Target, a DUF4926 domain-containing protein from Eubacteriales: MIIENPEIYFGKKIKVFSTSGRMTIGELYGYDYDFDDDGNEFLEFDVENENGLLIGFTEDEIKRIEIVGGRE

Starting nanobody: QVQLQESGGGLVQAGGSLRLSCAASRSISSMASMNWYRQPPGMQRELVATIAYNGRINYADSVKGRFTISRDRARNTVYLQMNSLKPEDTGVYYCNAVKIWGDVIPTYNYWGQGTQVTVSS

In silico complex, binder last:
């Protein structure tokens, strides 16, 4: 999934559906842009899950994101 | 990949202080935790201190009140301030970063090369 504006997810409970079919529920903690070994930029999307673990996703690993629980 | 490099080890007399540094080659803000381990001579590596992504800190009982973990996110560096050092604190100190991924990618542990701390009586 291409994430054009990660800022829209802050302050919201989200479900992140991975391309493997796994689902993670939590809150966006932060994001960063990094570079692979070939110099291509990619987004890392860091989610705090319900157990207080920080879990990272690359854009390539994300199928879709659903906003739940939040009003914004 | 993240590369970690420890520094600040050395020889110190009992009661002395040392400050260890762990420089990361990339941002540490995405790590679930940053940790210090030590390996005393002839023993297994043991956890000394943890700082989680949200700032939560934990220490081994043997170092509570003497050691302080901290981080500087802007410099991608984690520190271990070691005060009131004892001969039993002697060992190789390792920096460790834990990265958790949400798909099939396994949890990664990144390790530095270690820095020697020797506390003489």
């Amino acid at each position: 999934m291409i994430i054009e504006n990660p800022e829209i997810y802050f302050g919201k409970k989200i479900k992140v559906f991975s391309t493997s079919g796994r689902m993670t529920i939590g809150e966006l903690y932060g994001y960063d842009y990094d570079f692979d070994d070939d110099g291509n930029e990619f987004l890392e999307f860091d989610v705090e899950n319900e157990n207080g673990l920080l879990i990272g996703f690359t854009e390539d690993e994300i199928k879709r994101i659903e906003i739940v629980g939040g009003r914004e | 990949q993240v590369q970690l490099q420890e520094s600040g080890g050395g020889l110190v007399q009992a009661g002395g202080s040392l400050r260890l540094s762990c420089a990361a080659s990339r941002s540490i803000s995405s790590m679930a935790s940053m940790n210090w381990y030590r390996q005393p001579p002839g023993m297994q590596r043991e956890l000394v201190a943890t700082i989680a992504y949200n700032g939560r800190i934990n220490y081994a009982d043997s170092v509570k009140g003497r050691f302080t973990i901290s981080r500087d996110r802007a410099r991608n560096t984690v520190y271990l301030q070691m005060n009131s050092l004892k001969p039993e604190d002697t060992g190789v100190y390792y920096c460790n970063a834990v990265k958790i991924w949400g798909d099939v990618i396994p949890t990664y542990n990144y390790w530095g090369q270690g820095t020697q701390v020797t506390v003489s009586s």

The site lay mostly on the target's strands. It included an acidic group (D32, D34, E44, D46 and E48), the ring of Y29, a largely hydrophobic stretch from L53 to F57, and a polar corner around S18 and S20. Residues are numbered sequentially along each chain, not by an antibody scheme. All structures and outcomes here were computed, so they are plausible predictions that no experiment has checked. Each mutant was compared with the parent, the best design up to that point.

The first mutant changed S to R at position 29, Y to I at position 53 and N to D at position 54. Binder Y53, in CDR2, had lain against target Y29, E48 and G52 through L54, hydrogen bonding to Y29, E48 and the G52 backbone. Binder S29 had grazed target L54, and N54 target Y29 and E48. The calculation strongly disfavored the combination and found no reliable pose. Isoleucine lacks tyrosine's ring and hydroxyl, and aspartate may have been repelled by target E48, but the effects could not be separated.

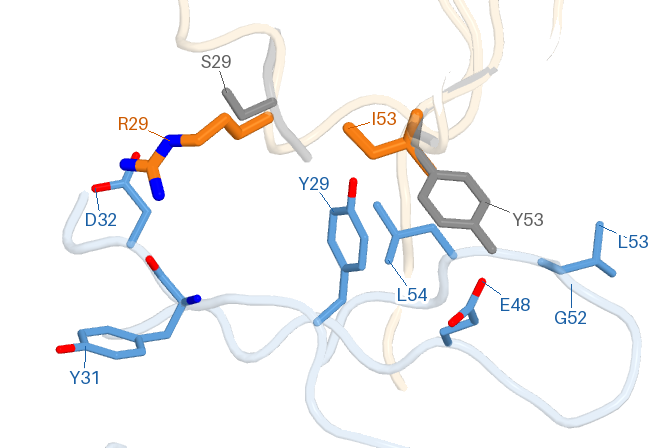
Y53I and S29R overlaid on the parent's pose near target Y29, E48 and L54, with old side chains gray, new ones orange and target residues blue. Only one of the repeated predictions is pictured each time, with dashes for its possible hydrogen bonds; the description keeps to bonds found in a majority of the models.

The second mutant carried S to R at position 30, K to N at position 99 and D to G at position 103. Binder S30 had only brushed target E44, D46 and L54. In CDR3, K99 had formed salt bridges with target E44 and D46, while D103 hydrogen bonded to target S18 and S20. Binding was predicted to weaken greatly, and the model could not place the nanobody with confidence. Removing polar anchors at both the acidic group and the serine corner probably cost more than an arginine could return.

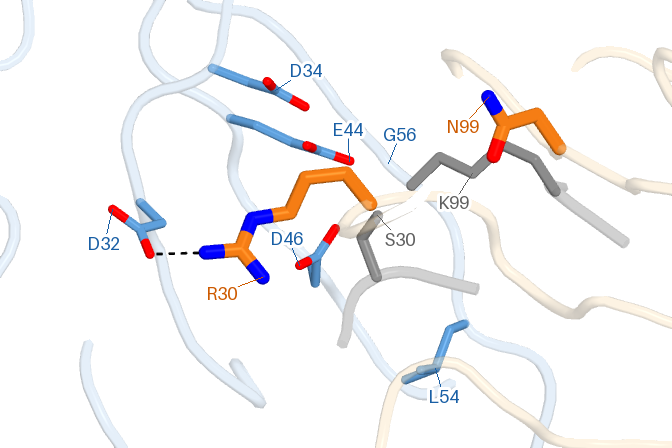
S30R and K99N near target D32, E44 and D46.

Next came R to Y at position 26 and I to D at position 100. Binder R26, in CDR1, had made a salt bridge with target D34, and I100 a backbone hydrogen bond with target G56. This pair was disfavored. The tyrosine rested on target D34 and E44 and hydrogen bonded to E44, and position 100 kept its backbone bond. New hydrogen bonds appeared elsewhere, but binder Y53 lost target L53 and framework R73 lost its bond to target Y29. The mutant was also more negative, which plausibly suited this acidic surface poorly.

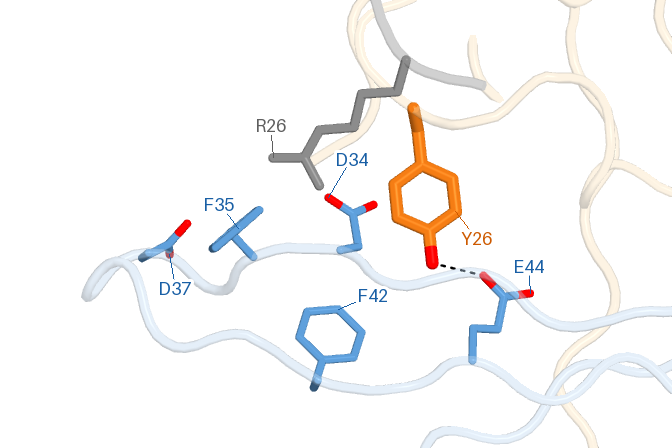
R26Y beside target D34, F35, D37 and E44.

The fourth mutant had one edit, K to Q at position 99, replacing the lysine that bridged target E44 and D46. It was predicted to weaken binding. Glutamine managed only a hydrogen bond to E44. Binder S30 picked up a bond to target D46, and R73 let go of target Y29. A neutral amide apparently could not stand in for a positive charge between two carboxylates.

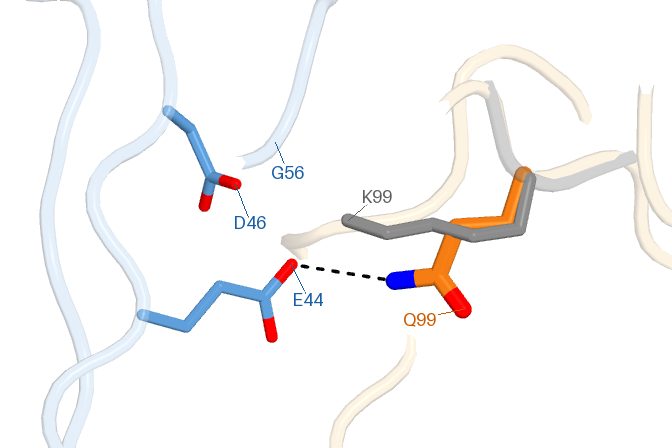
K99Q with target E44, D46 and G56.

In the fifth mutant, S to T at position 29 and N to T at position 54 accompanied K to H at position 99. The serine had lightly touched target L54, the asparagine target Y29 and E48, and the lysine had paired with target E44 and D46. The calculation heavily disfavored this set, yielding no dependable pose. Histidine is shorter than lysine and mostly uncharged at neutral pH, so lost salt bridges were a likely cause, though the threonines may have contributed.

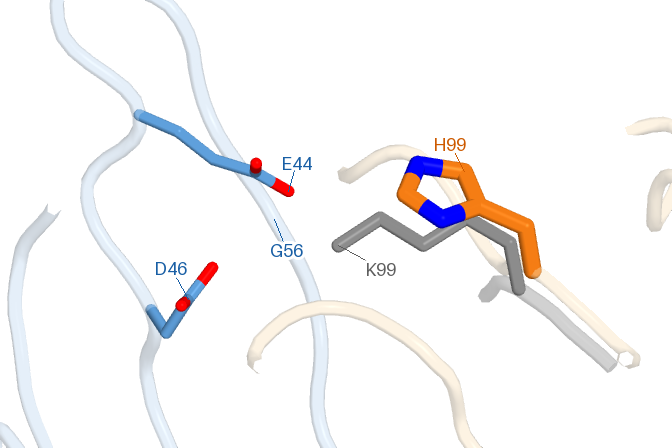
K99H with target E44, D46 and G56.

The sixth mutant changed S to Y at position 27, where the CDR1 serine had just reached target D32. Predicted binding weakened sharply, and no trustworthy pose remained. So light a contact did not explain the loss. The ring may have been too bulky here, or may have altered the loop's shape.

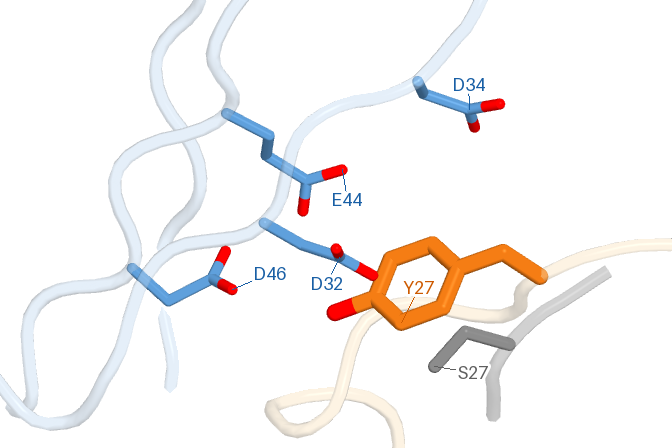
S27Y overlaid on the parent's pose near target D32, D34 and E44.

Y to N at position 53 was then paired with I to T at position 100. The tyrosine had spanned target Y29, E48 and G52 through L54, and the isoleucine's backbone had bonded to target G56. The calculation disfavored the mutant. Threonine preserved that backbone bond, but asparagine touched only target Y29 and L54 and made none of the tyrosine's hydrogen bonds. This shrunken footprint was the most visible explanation, although neither edit was tested alone.

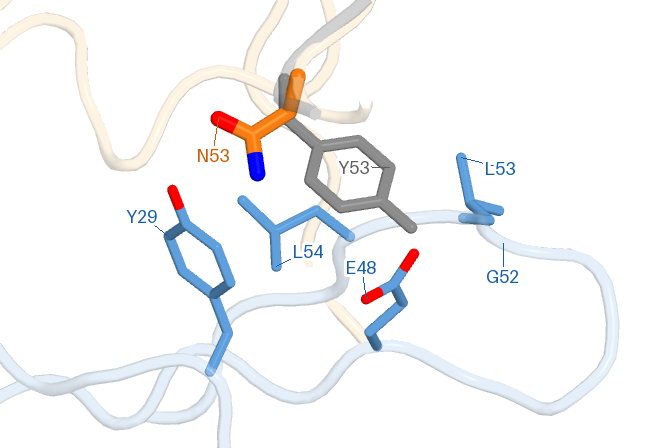
Y53N among target Y29, E48, G52, L53 and L54.

The eighth mutant combined S to F at position 30, I to L at position 100 and W to F at position 101. Binder S30 had skimmed target E44, D46 and L54, I100 had bonded to the target G56 backbone, and W101 had covered target E44 and G56 through T58. Weaker binding was predicted. Binder F30 spread over target Y29 through D32 and D46, and L100 added contact with target I55. The smaller ring at 101, however, no longer reached target F57 or T58, and binder R73 lost target Y29. The reduced coverage in CDR3 may have outweighed the gains.

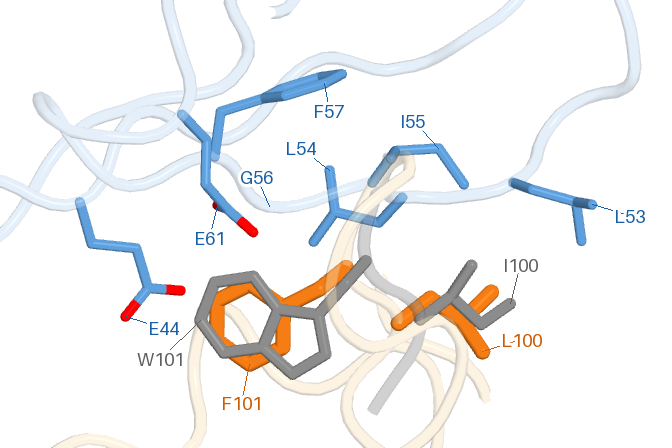
W101F and I100L near target E44, I55, G56 and F57.

The ninth mutant made N to G at position 54 and I to M at position 105. Both old residues had been marginal, the asparagine near target Y29 and E48 and the isoleucine near target E61. The pair was strongly disfavored, with no convincing placement on the target. The contacts offered little explanation, though glycine might have loosened CDR2 beside binder Y53.

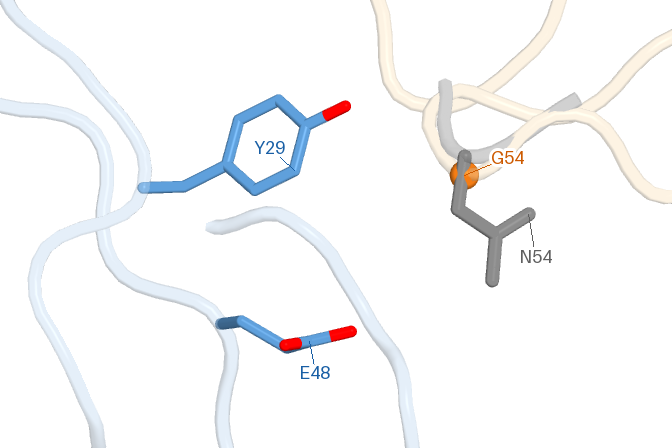
N54G overlaid on the parent's pose beside target Y29 and E48.

The tenth mutant took S to F at position 30 alone, replacing the serine that had grazed target E44, D46 and L54. This edit was predicted to strengthen binding, and the mutant became the parent. The ring lay across target Y29, G30, Y31, D32, E44, D46 and L54. Having no side chain, target G30 probably left a flat patch that a ring could cover and serine could not. The eighth mutant's setback therefore seemed to lie with its CDR3 edits.

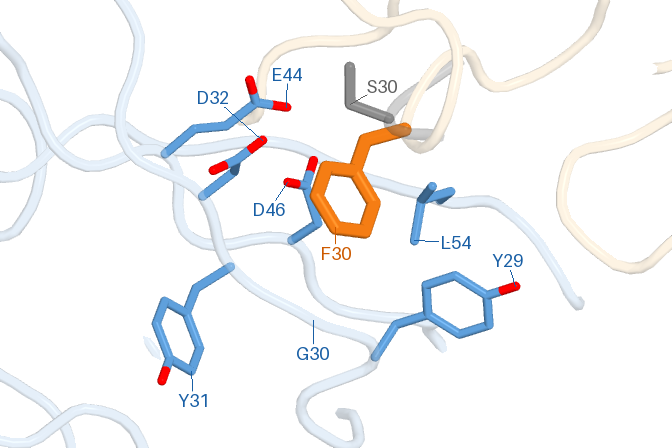
S30F against target Y29 through D32, E44, D46 and L54.

The eleventh mutant introduced M to V at position 31, G to A at position 102 and I to L at position 105. Binder M31 had brushed target L54, G102 had made a backbone hydrogen bond with target G56, and I105 had no persistent contact in this parent. The result was disfavored by the calculation. Alanine kept the bond and touched target F57, valine still brushed target L54, and leucine just reached target T58, but binder F30 slipped off target L54. A small shift in fit was possible, with no single edit clearly responsible.

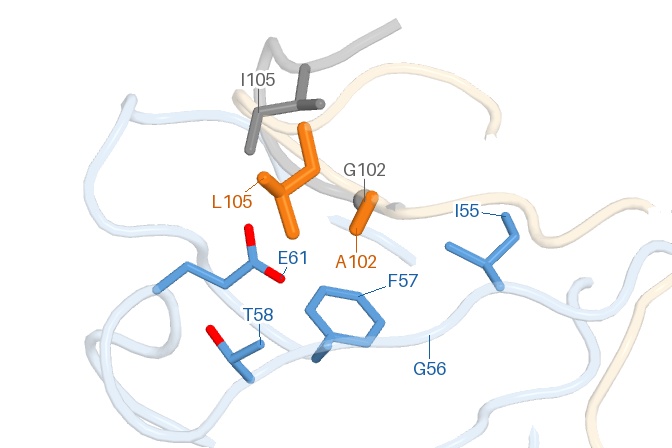
G102A and I105L near target G56, F57, T58 and E61.

R to I at position 26 followed. In this parent, the arginine had formed a salt bridge with target D37 and a hydrogen bond to the target F35 backbone. Predicted binding was essentially unchanged, and the parent was kept. Isoleucine made no lasting contact, which suggested that the arginine's interactions were worth little. Salt bridges at an exposed rim often are, because water competes for both partners.

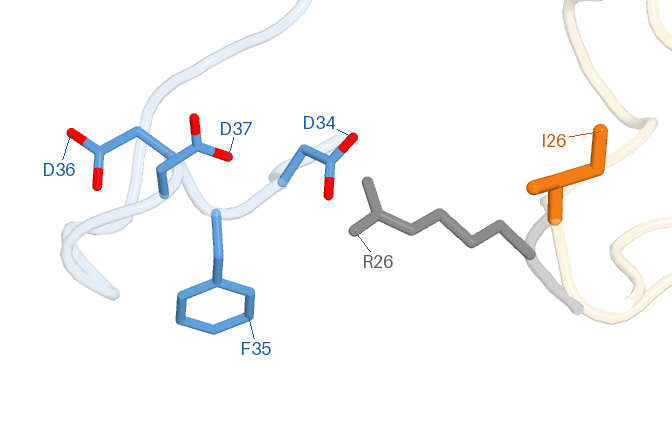
R26I beside target D34 through D37.

The thirteenth mutant changed R to P at position 26, removing the same links to target F35 and D37. The calculation disfavored it by a wide margin and did not settle on a pose. Since isoleucine had been tolerated, the missing charge was an unlikely cause. Proline restricts the backbone and lacks an amide hydrogen, so it probably distorted CDR1.

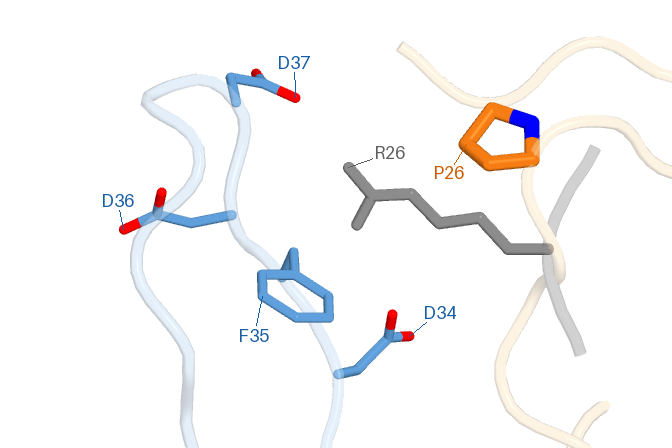
R26P overlaid on the parent's pose beside target D34 through D37.

The fourteenth mutant joined F to P at position 30 with Y to R at position 53. Binder F30 had covered target Y29 through D32, E44, D46 and L54, while Y53 had occupied the neighboring surface from the same Y29 to E48 and G52 through L54. Binding was predicted to be much weaker, with no credible pose. Both rings around target Y29 and L54 were gone, and arginine's possible attraction to target E48 apparently did not compensate.

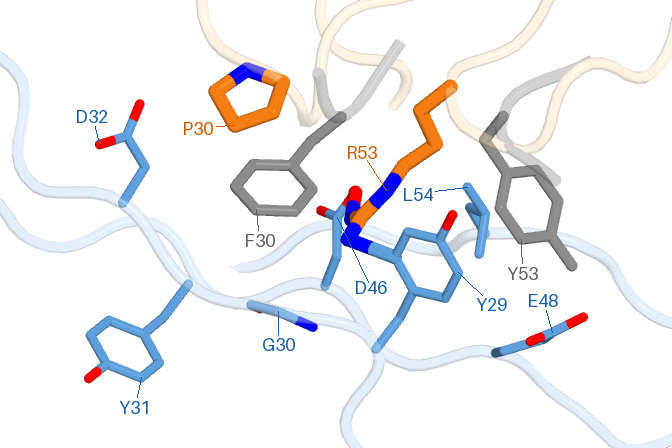
Y53R and F30P around target Y29, G30, E48 and L54.

The fifteenth mutant comprised R to P at position 26, A to D at position 32 and I to T at position 100. The arginine had held target F35 and D37, and the alanine had grazed target L54. In this parent, I100 had rested on target L53 and I55 besides bonding to G56. These edits were heavily disfavored. Proline touched target D34, aspartate stayed at the edge of target L54, and binder F30 lost that leucine. Threonine retained the backbone bond but not the hydrophobic contacts. The proline could have sufficed, and added polarity beside a greasy strand was unlikely to help.

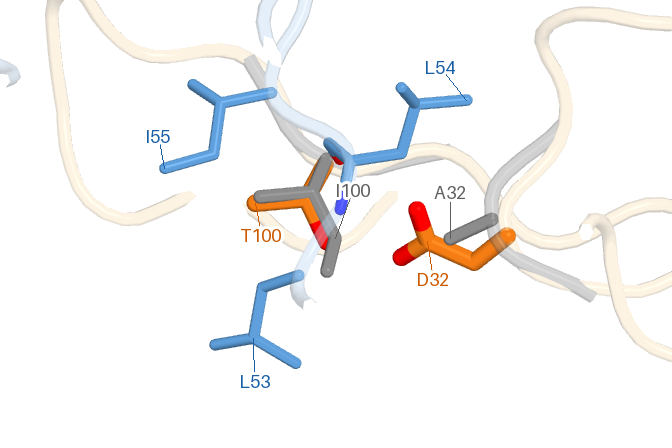
I100T and A32D near target L53, L54 and I55.

The sixteenth mutant brought A to L at position 52, I to F at position 105 and T to I at position 107. None of these binder residues had kept a regular contact with the target. The calculation favored the mutant, and all three edits passed into the parent. The new side chains made no consistent contact either, so the interface did not explain the gain. Larger hydrophobic residues may have steadied CDR2 and CDR3.

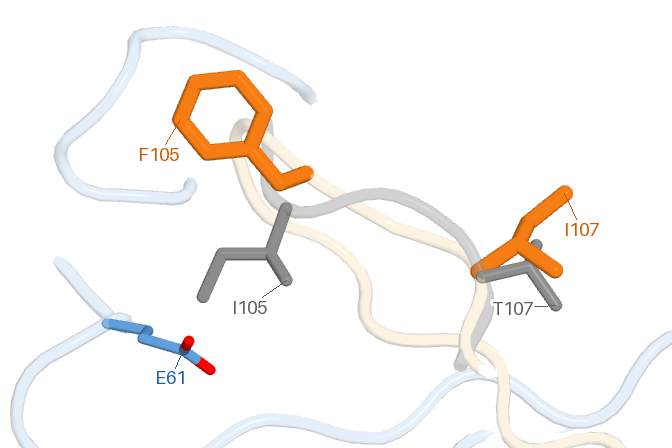
I105F and T107I with target E61.

The seventeenth mutant changed M to L at position 31 and P to A at position 106. The methionine had lightly touched target L54, and the proline had no stable contact. The pair was predicted to strengthen binding and was carried forward. Leucine still only grazed target L54 and alanine made no steady contact, but binder D103 gained a backbone hydrogen bond to target S18. Removing proline may have let CDR3 settle against that corner, though the two edits were not separated.

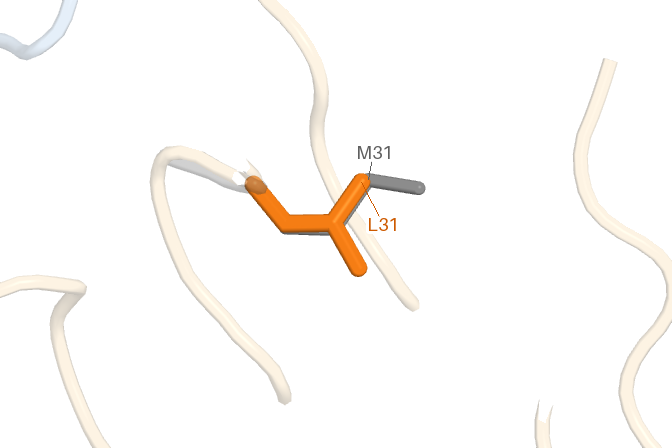
M31L, with no target residue close enough to be drawn.

The eighteenth mutant carried I to V at position 100, V to D at position 104 and F to I at position 105. Binder I100 had engaged target L53, I55 and G56, V104 had skimmed target S20 and R22, and F105 by now lay against R22. A large weakening of binding was predicted. Positions 100 and 105 kept their partners, but D104 only brushed target L53, and binder D103 lost all contact with target S18. A second aspartate beside D103 may have displaced the loop, although the two smaller side chains could share the blame.

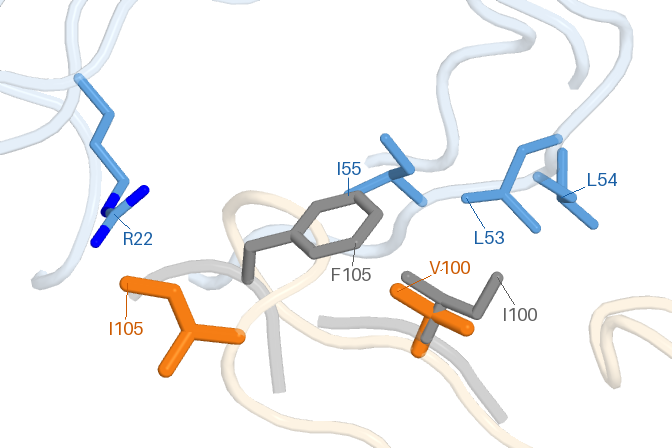
I100V and F105I near target R22, L53 and I55.

The nineteenth mutant changed G to P at position 102, where the glycine's backbone had hydrogen bonded to target G56. It was strongly disfavored, and the model gave no secure pose. Alanine had preserved this bond, whereas proline cannot donate a backbone hydrogen bond and probably disrupted the pairing of CDR3 with the target strand.

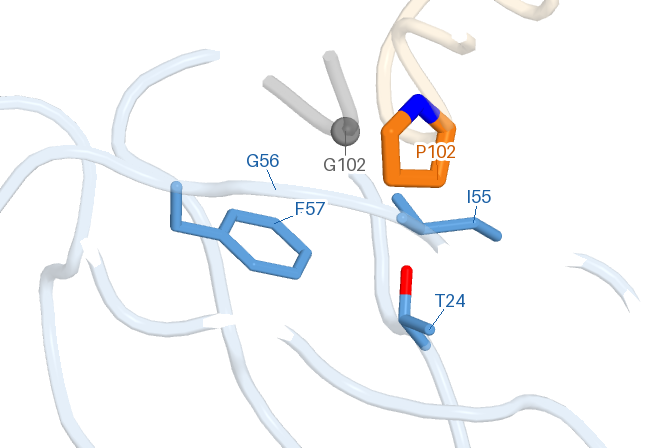
G102P overlaid on the parent's pose near target I55, G56 and F57.

The best design overall was the seventeenth mutant, which differed from the start by F30, L31, L52, F105, A106 and I107. The calculation favored it greatly over the starting nanobody and modelled its interface with confidence.

Final nanobody: QVQLQESGGGLVQAGGSLRLSCAASRSISFLASMNWYRQPPGMQRELVATILYNGRINYADSVKGRFTISRDRARNTVYLQMNSLKPEDTGVYYCNAVKIWGDVFAIYNYWGQGTQVTVSS

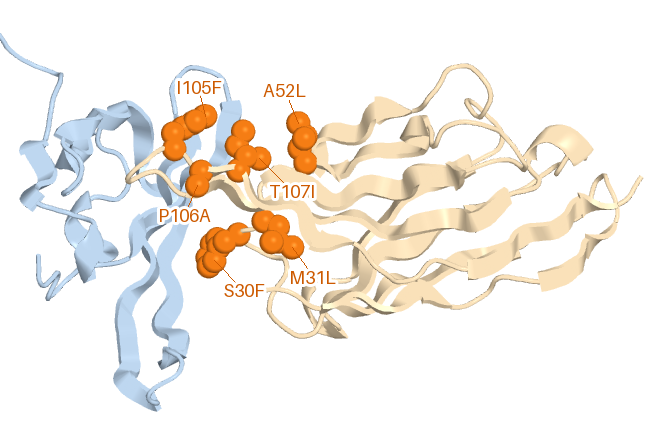
The final complex, with the target pale blue, the binder pale orange and side chains that differ from the start as orange spheres.

For this target, the predictions favor aromatic residues at binder positions 30 and 53, with phenylalanine over target Y29 through D32 and tyrosine reaching target E48 and G52. They favor lysine at 99, between target E44 and D46. Binder positions 100 and 102 should keep their backbone bonds to target G56, with isoleucine at 100 against target L53 and I55, tryptophan at 101 reaching target F57 and T58, and glycine at 102. D103 supplied hydrogen bonds to target S18 through S20 despite lying near E61, and F105 rested on target R22. The evidence for positions 30 and 99 came from single edits, whereas most of the rest came from combinations and is less certain.

The calculation disfavored proline at binder positions 26 and 102, tyrosine at 27 and neutral replacements at 99. Every mutant that added an aspartate also fared worse, though always alongside other edits. The arginine at 26 appeared dispensable, while residues with little direct contact, in the loops supporting the interface, offered room for predicted gains.